# Shaping a nanobody against a class IV adenylate cyclase

The starting design is a 120-residue nanobody whose CDR2 and CDR3 loops lie across the beta strands of its target, a class IV adenylate cyclase from the DPANN group. All structures and binding effects described here are computed, not measured.

Target sequence, possibly a single domain: MAIETEAKIKINEKEFKNLIKILGKPVFFFQENIIYRLNNGMVRVREENGERIITFKGKRRKSKFKSRSEIEFKTDSGADTLRCFFESFGLSKPFIYSKRRANFNFGKCVVSLDILKGKDYFIEVEGKKENIEKCLKMLGLEKNKIEKRSYPEILQNINS

Starting nanobody: EVQLVESGGGLVQPGGSLRLSCAASGFTISDYDMAWFRQAPGKEREFVAESLSEDFGIYGASVVGRFTMSRDDSKNTVYLQMNSLRAEDTAVYYCAAFISYGWTPYKKYWGQGTLVTVSS

In silico complex, binder last:
């Protein structure tokens, strides 16, 4: 079980275009995400690039950046099989969303440019805390507000 | 009834160009996310393009710089301009319409596809 630490920031279109100048030409891929909530975390079924990935994330730790334990593996099992599997545990009524992601290696971090519905742009910077801070400064985002909500939480509260 | 009808596929030589169209009926394309996907024989379906605004689109790795997606809201139609075509672009191209999130399985509508063959 590994610890994932990341900074998520909502950005506007101007910031998004400027970040592309810094990071280079993005190569976007499409992700489909199915989220089952647990008392102590969440389970995600993600489809991207022809692969299906199961992820467990534990409870959030209170910190400047989003940090939580994570278990992840790929599966060849079909979507209906996985749905039935989780329903057998009493996990039903998942939240489903899609996003478009482009990944970059930047400094000692993995940087992701994410696009949710319409023009909802986000950047995620993942790495060790001190490296995240350096990367945010280099990207001109050190003063931007850190978004602590997950994408499902954001999407359920977005009006417009 | 929701329908997506792709057209414009065909046989083209490497280096050539082709323009695909996807006419939508039963819904307004401005209410949905509109995208192109493709599937070559024996391969998984691959994201090709999505138009996010009049002047901004996103593209998959294999087509970026060569393909351009556009839309005409008055004709309820999206297009895919494919330039500098290569043999590896041979695939059935699908137009898709979907809503990006929800609590029930969100609806995705697919066209029947149009075959593009790039061959000498």
């Amino acid at each position: 079980m590994a610890i994932e630490t990341e900074a998520k920031i909502k950005i506007n279109e101007k910031e998004f275009k400027n970040l592309i100048k810094i990071l280079g030409k993005p190569v976007f891929f499409f992700q489909e995400n199915i989220i089952y909530r647990l008392n102590n975390g969440m389970v995600r079924v993600r489809e991207e690039n022809g692969e299906r990935i199961i992820t467990f994330k534990g409870k959030r730790r209170k910190s400047k950046f989003k940090s939580r334990s994570e278990i992840e593996f790929k599966t060849d099992s079909g979507a209906d099989t996985l749905r039935c599997f989780f329903e057998s545990f009493g996990l039903s009524k998942p939240f489903i969303y899609s996003k478009r992601r482009a990944n970059f290696n930047f400094g000692k971090c993995v940087v992701s440019l994410d696009i949710l519905k319409g023009k909802d742009y986000f950047i995620e910077v993942e790495g060790k805390k001190e490296n995240i801070e350096k990367c945010l400064k280099m990207l001109g985002l050190e003063k931007n507000k850190i978004e602590k909500r997950s994408y499902p939480e954001i999407l359920q509260n977005i009006n417009s | 009834e929701v329908q997506l009808v792709e057209s414009g596929g065909g046989l083209v030589q490497p280096g050539g160009s082709l323009r695909l169209s996807c006419a939508a009926s039963g819904f307004t394309i401005s209410d949905y996310d509109m995208a192109w996907f493709r599937q070559a024989p024996g391969k998984e379906r691959e994201f090709v393009a999505e138009s996010l605004s009049e002047d901004f689109g996103i593209y998959g790795a294999s087509v970026v710089g060569r393909f351009t997606m556009s839309r005409d809201d008055s004709k309820n139609t999206v297009y895919l301009q494919m330039n500098s075509l290569r043999a590896e672009d041979t695939a059935v191209y699908y137009c898709a319409a979907f809503i990006s999130y929800g609590w029930t399985p969100y609806k995705k509508y697919w066209g029947q596809g149009t075959l593009v063959t790039v061959s000498s």

Numbering runs sequentially along each chain, without an antibody scheme. CDR3 forms backbone hydrogen bonds with the target's Ile96 and Ser98, while CDR2 rests against its Phe16, Phe28 and Ile115. The nanobody's Asp33 and Glu50 both form salt bridges with target Arg100. Each candidate mutates the nanobody and is compared with the incumbent, the best design so far.

## 1. Y59K/P105F

Q: Tyr59 in CDR2 grazes target Phe28, and Pro105 in CDR3 has no steady partner. What happens with lysine and phenylalanine in their places?

A: The pair is computed to be unfavorable. No reliable pose emerges, and neither mutation can be singled out.

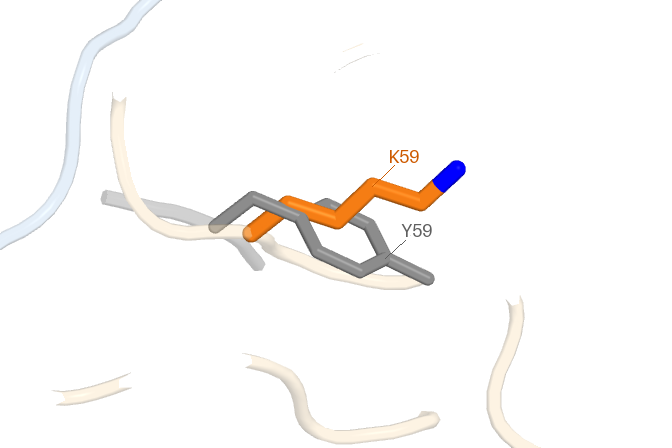
Y59K, with no target residue near enough to draw; close-ups show old side chains in gray, new ones in orange and target residues in blue. These views use one predicted model apiece and draw its polar contacts as dashes; the text counts only contacts that most of the models share.

## 2. F98D

Q: Phe98 in CDR3 lies against target Phe30 and Arg100. How does aspartate fare there?

A: The modelled interface deteriorates sharply, leaving no dependable pose. A carboxylate might pair with arginine, but probably cannot replace the ring's nonpolar contact with Phe30.

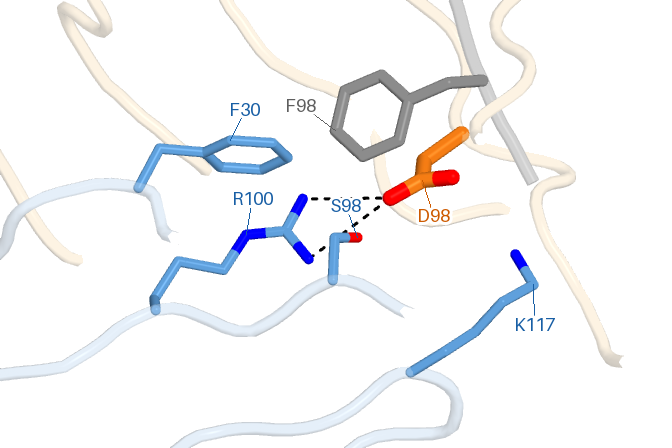
F98D with target Phe30, Ser98, Arg100 and Lys117.

## 3. D33E/F56L

Q: Asp33 in CDR1 pairs with target Arg100, and Phe56 in CDR2 touches target Phe16. What follows from a longer acid and a smaller hydrophobe?

A: The modelled interface improves, making this the incumbent. Glu33 keeps the salt bridge, Leu56 settles against Phe28, and the nanobody's Trp103 gains target Lys93. Better reach or better fit could be responsible; the two mutations are not tested separately.

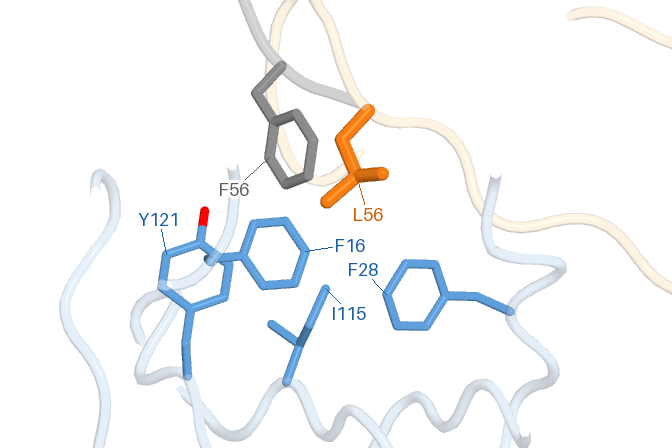
F56L with target Phe16, Phe28, Ile115 and Tyr121.

## 4. Y101L/G102I

Q: In CDR3, Tyr101 contacts target Phe95, Tyr97, Lys117 and Leu155, while Gly102 bonds to the backbone of target Ile96. What do two branched hydrophobes do here?

A: Together they are computed to be unfavorable. Neither holds a steady contact, and neighboring Ser100 loses its hydrogen bonds to target Ser98, suggesting that the loop lifts off the strand.

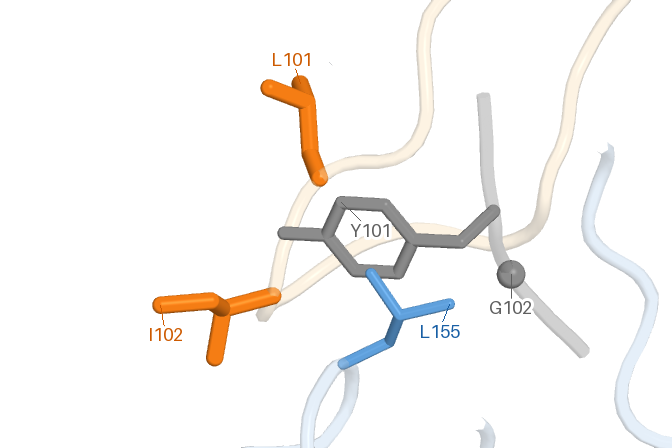
Y101L/G102I near target Leu155, with the old binder laid onto the new pose.

## 5. T104P

Q: Thr104 in CDR3 rests on target Pro94 and Ile96, with a backbone hydrogen bond to Pro94. How is proline received?

A: It is computed to be strongly unfavorable. The position loses its steady contacts, and adjacent Trp103 lets go of target Gln156. Proline lacks an amide hydrogen and restricts the backbone, either of which could disrupt the pairing.

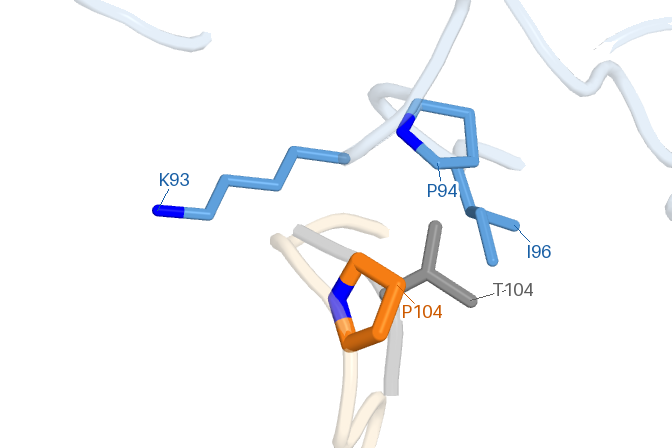
T104P with target Lys93, Pro94 and Ile96.

## 6. L52F

Q: Leu52 in CDR2 sits against target Arg100 and Ile115. What does an aromatic ring change?

A: The modelled interface deteriorates greatly. Phe52 keeps both partners and adds Gly118, but framework Glu44 loses a salt bridge to target Arg52. The ring may nudge the whole nanobody out of place.

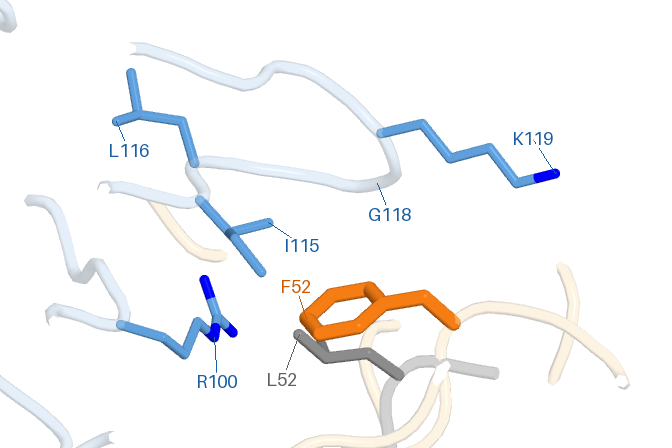
L52F with target Arg100, Ile115, Leu116, Gly118 and Lys119.

## 7. Y101L

Q: With Gly102 retained, what happens when leucine takes Tyr101's place among target Phe95, Tyr97, Lys117 and Leu155?

A: Computation finds this highly unfavorable and yields no trustworthy pose. Leucine probably cannot span the surface that tyrosine covers. The contacts do not explain why candidate 4, which includes this mutation, suffers less.

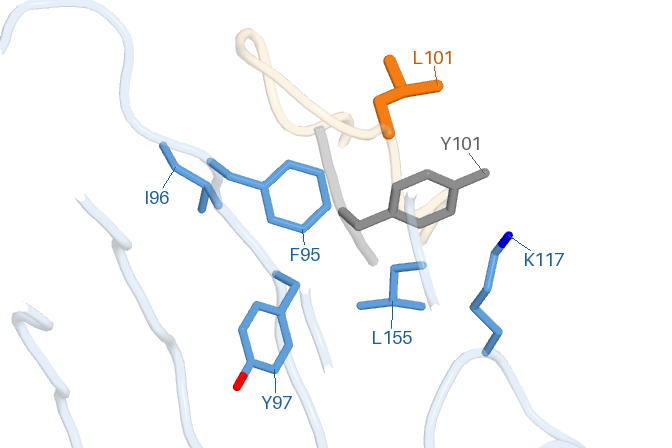
Y101L with target Phe95, Ile96, Tyr97, Lys117 and Leu155.

## 8. G102V

Q: Gly102 meets target Ile96 through a backbone hydrogen bond. What is the effect of valine alone?

A: A large deterioration appears in the modelled interface. Val102 loses that bond and only brushes target Leu155, while its neighbors Ser100, Tyr101 and Trp103 each shed a contact. A side chain here seems to interfere with the loop's close approach.

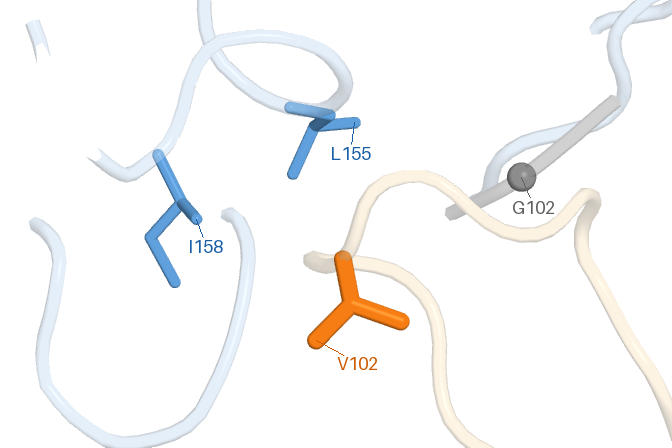
G102V near target Leu155 and Ile158, with the old binder laid onto the new pose.

## 9. I58A

Q: Ile58 in CDR2 touches target Phe28, Phe29 and Arg100. What comes of trimming it to alanine?

A: The mutation is computed to be favorable and joins the incumbent. Ala58 still touches Phe28 and Arg100. The nanobody's Tyr59 gains a backbone hydrogen bond with Phe28, its Leu52 trades Ile115 for Phe28, and its Ala61 reaches target Asn49. Less bulk apparently lets CDR2 settle closer to the strand.

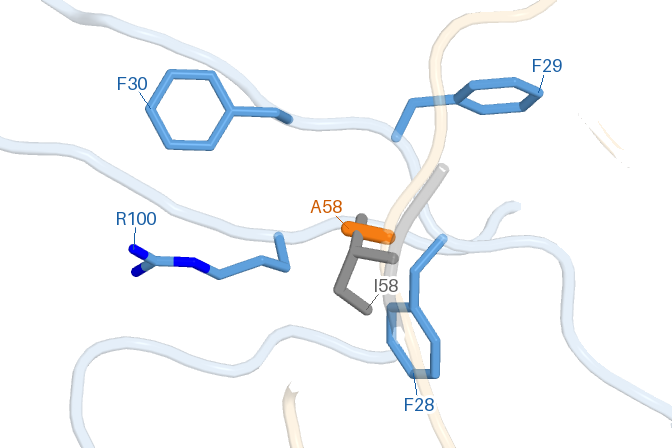
I58A with target Phe28, Phe29, Phe30 and Arg100.

## 10. W103L

Q: Trp103 in CDR3 covers target Pro94, Phe95 and Gln156. How does leucine compare?

A: The modelled interface deteriorates severely. Leu103 just skims Gln156 and the pose shifts, costing the nanobody's Leu52 its contacts and its Glu44 the salt bridge to target Arg52. Tryptophan's broad ring likely helps fix the overall orientation.

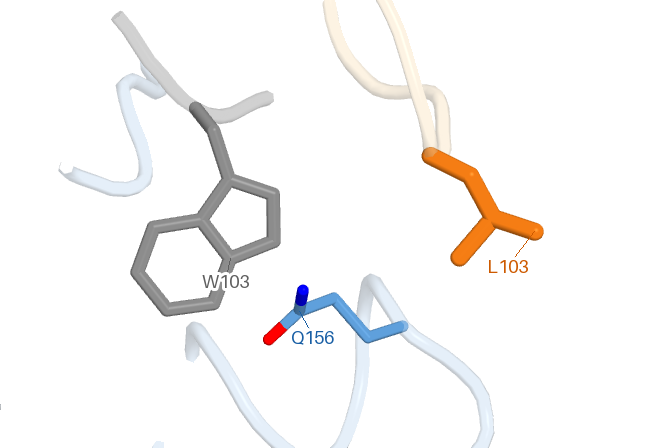
W103L near target Gln156, with the old binder laid onto the new pose.

## 11. L52M

Q: The nanobody's Leu52 now lies against target Phe28 and Arg100. What about flexible methionine?

A: This swap is computed to be unfavorable, although Met52 keeps both partners and adds Ile115. The contacts offer no clear explanation, but as with phenylalanine, leucine's compact shape may fit better than a longer side chain.

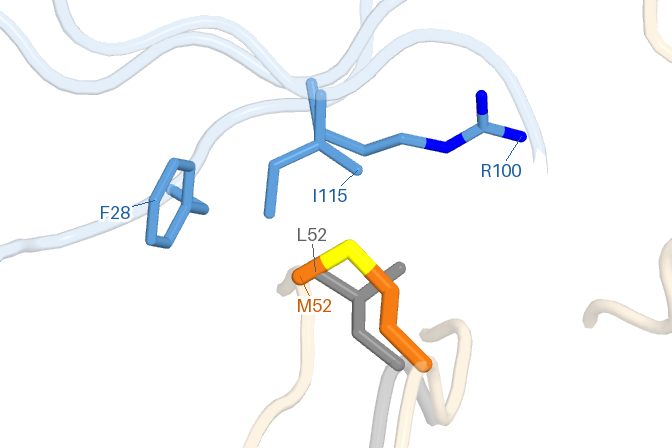
L52M with target Phe28, Arg100 and Ile115.

## 12. G102K

Q: What happens when Gly102, bonded to the backbone of target Ile96, becomes a long, charged lysine?

A: The modelled interface deteriorates. Lys102 finds no lasting partner, and neighboring Tyr101 slips off target Phe95 and Tyr97. Since valine also disturbs this loop, bulk or backbone preference is a likelier cause than charge.

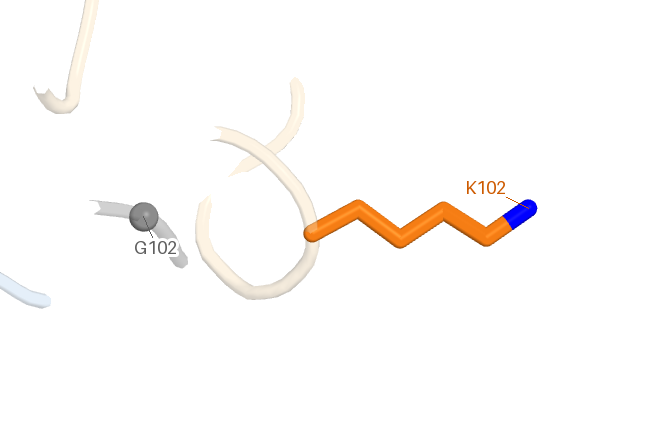
G102K, with the old binder laid onto the new pose and no target residue in drawing range.

## 13. G57L/T104W

Q: Gly57 in CDR2 grazes target Phe28, while Thr104 bonds to target Pro94 and rests on it and Ile96. What if both grow, to leucine and tryptophan?

A: The combination is computed to be very unfavorable. Leu57 makes no steady contact, whereas Trp104 keeps threonine's interactions and adds target Arg83. Losing glycine may strain CDR2, or tryptophan may be too large; this candidate cannot distinguish them.

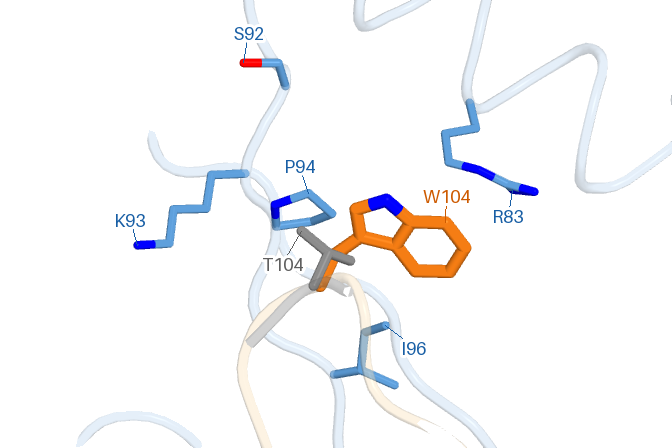
T104W with target Arg83, Ser92, Lys93, Pro94 and Ile96.

## 14. Y106F

Q: Tyr106 in CDR3 leans on target Ile96. What does removing its hydroxyl do?

A: The modelled interface deteriorates markedly, and Phe106 makes only glancing contact with Ile96 and Glu32. The hydroxyl may help position the ring. However, Tyr106's hydrogen bond to target Glu32 in the starting design is not seen in the incumbent, so the size of the loss is not fully explained.

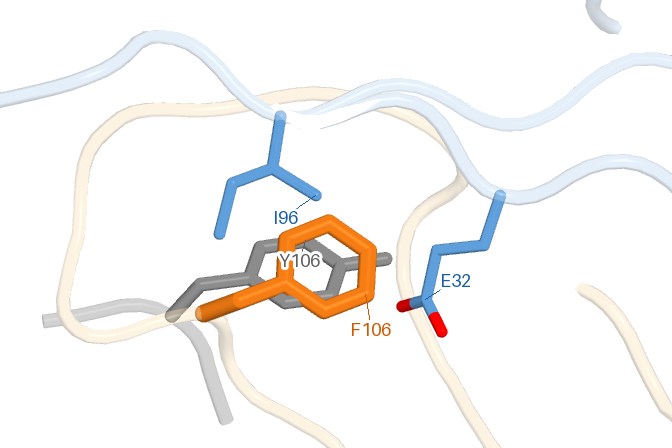
Y106F with target Glu32 and Ile96.

## 15. Y59R/G102S

Q: The nanobody's Tyr59 and Gly102 form backbone hydrogen bonds with target Phe28 and Ile96, respectively. How do arginine and serine fare?

A: They are computed to be strongly unfavorable together. Ser102 keeps its bond, but Arg59 loses its own, and the nanobody's Thr104 no longer bonds to target Pro94. Both loops seem to loosen, so either mutation could contribute.

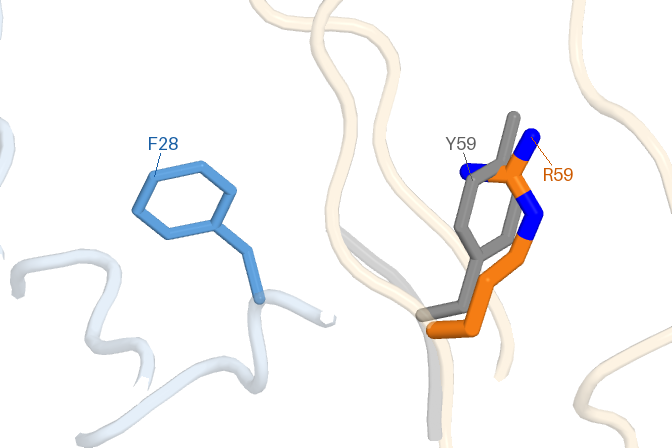
Y59R beside target Phe28.

## 16. Y106E

Q: What results when the nanobody's Tyr106, resting on target Ile96, becomes glutamate?

A: The modelled interface deteriorates steeply. Glu106 has no stable contact, and the nanobody's Tyr101 and Trp103 lose parts of their packing. An acid probably suits neither nonpolar Ile96 nor nearby target Glu32. With the phenylalanine result, this suggests that both ring and hydroxyl matter.

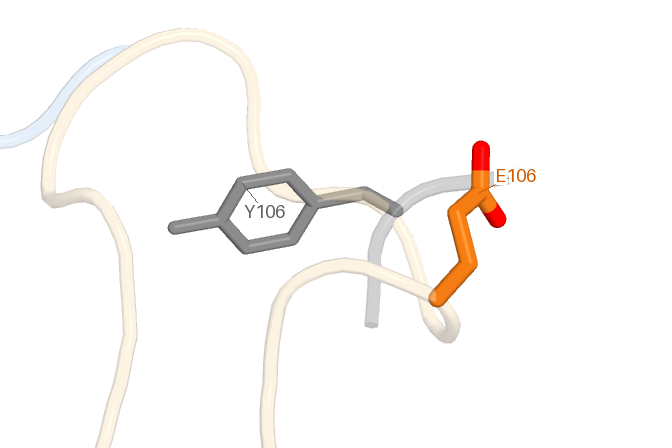
Y106E, with the old binder laid onto the new pose and no target residue close enough to show.

## 17. T104F

Q: The nanobody's Thr104 still touches target Pro94 and Ile96 and bonds to Pro94's backbone. What does phenylalanine do there?

A: It is computed to be favorable and is carried forward. Phe104 preserves those interactions and adds target Arg83, plausibly covering more surface without disturbing the backbone. Tryptophan makes the same contacts in candidate 13, so that loss may reflect its greater size or the accompanying G57L.

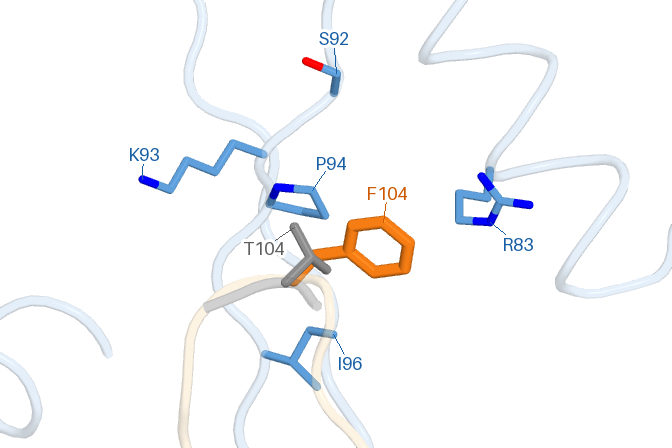
T104F with target Arg83, Ser92, Lys93, Pro94 and Ile96.

## 18. Y59F

Q: The nanobody's Tyr59 pairs its backbone with target Phe28. What happens without its hydroxyl?

A: The modelled interface is essentially unchanged, and the incumbent stays. Phe59 keeps the backbone bond, so the hydroxyl appears dispensable here.

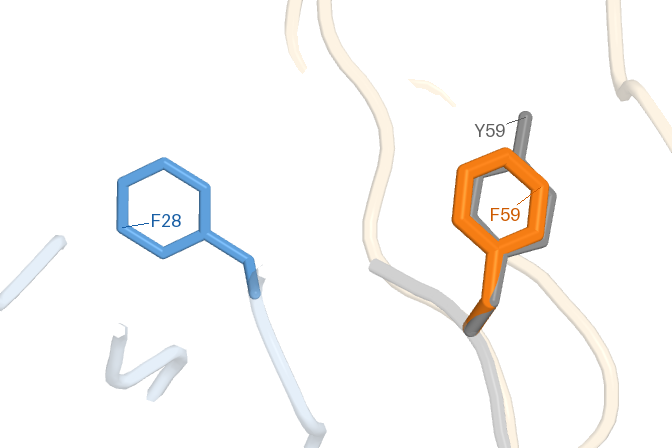
Y59F beside target Phe28.

## The resulting design

The best design is candidate 17, carrying D33E/F56L/I58A/T104F. Its modelled interface is greatly improved over the start and is predicted with confidence.

Final nanobody: EVQLVESGGGLVQPGGSLRLSCAASGFTISDYEMAWFRQAPGKEREFVAESLSEDLGAYGASVVGRFTMSRDDSKNTVYLQMNSLRAEDTAVYYCAAFISYGWFPYKKYWGQGTLVTVSS

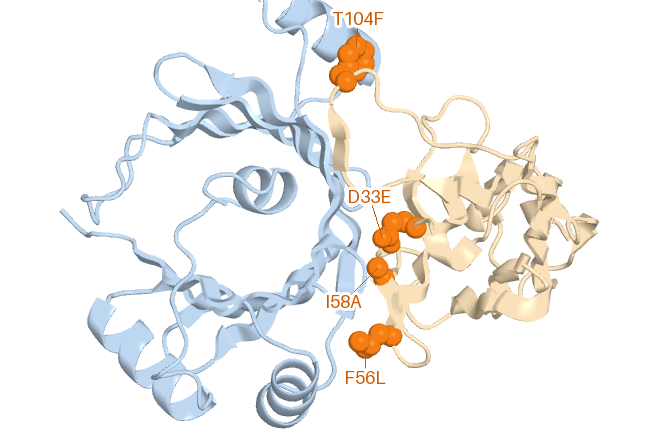
The whole final complex, with the target pale blue, the binder pale orange and side chains that differ from the start as orange spheres.

## What this target wants from a binder

The predictions favor a CDR3 whose backbone pairs with target Pro94, Ile96 and Ser98 through nanobody positions 104, 102 and 100, with glycine at 102. Aromatic side chains surround this pairing: the nanobody's Phe98 on target Phe30, Tyr101 on Phe95 and Tyr97, Trp103 on Pro94 and Phe95, Phe104 reaching Arg83, and Tyr106, hydroxyl included, on Ile96.

In CDR2, they favor modest hydrophobes around target Phe28: leucine at 52, alanine at 58, and leucine at 56, tested only alongside Glu33. Tyrosine or phenylalanine serves at 59. The final model also retains salt bridges from the nanobody's Glu33 and Glu50 to target Arg100, from Glu44 to Arg52, and from Lys108 to Glu32, although none is tested in isolation.

The predictions argue against replacing the CDR3 aromatics with leucine or acids, adding bulk at 102, placing proline at 104, or lengthening the side chain at 52. On this target, added contacts appear to help only when the loops stay seated against the strands.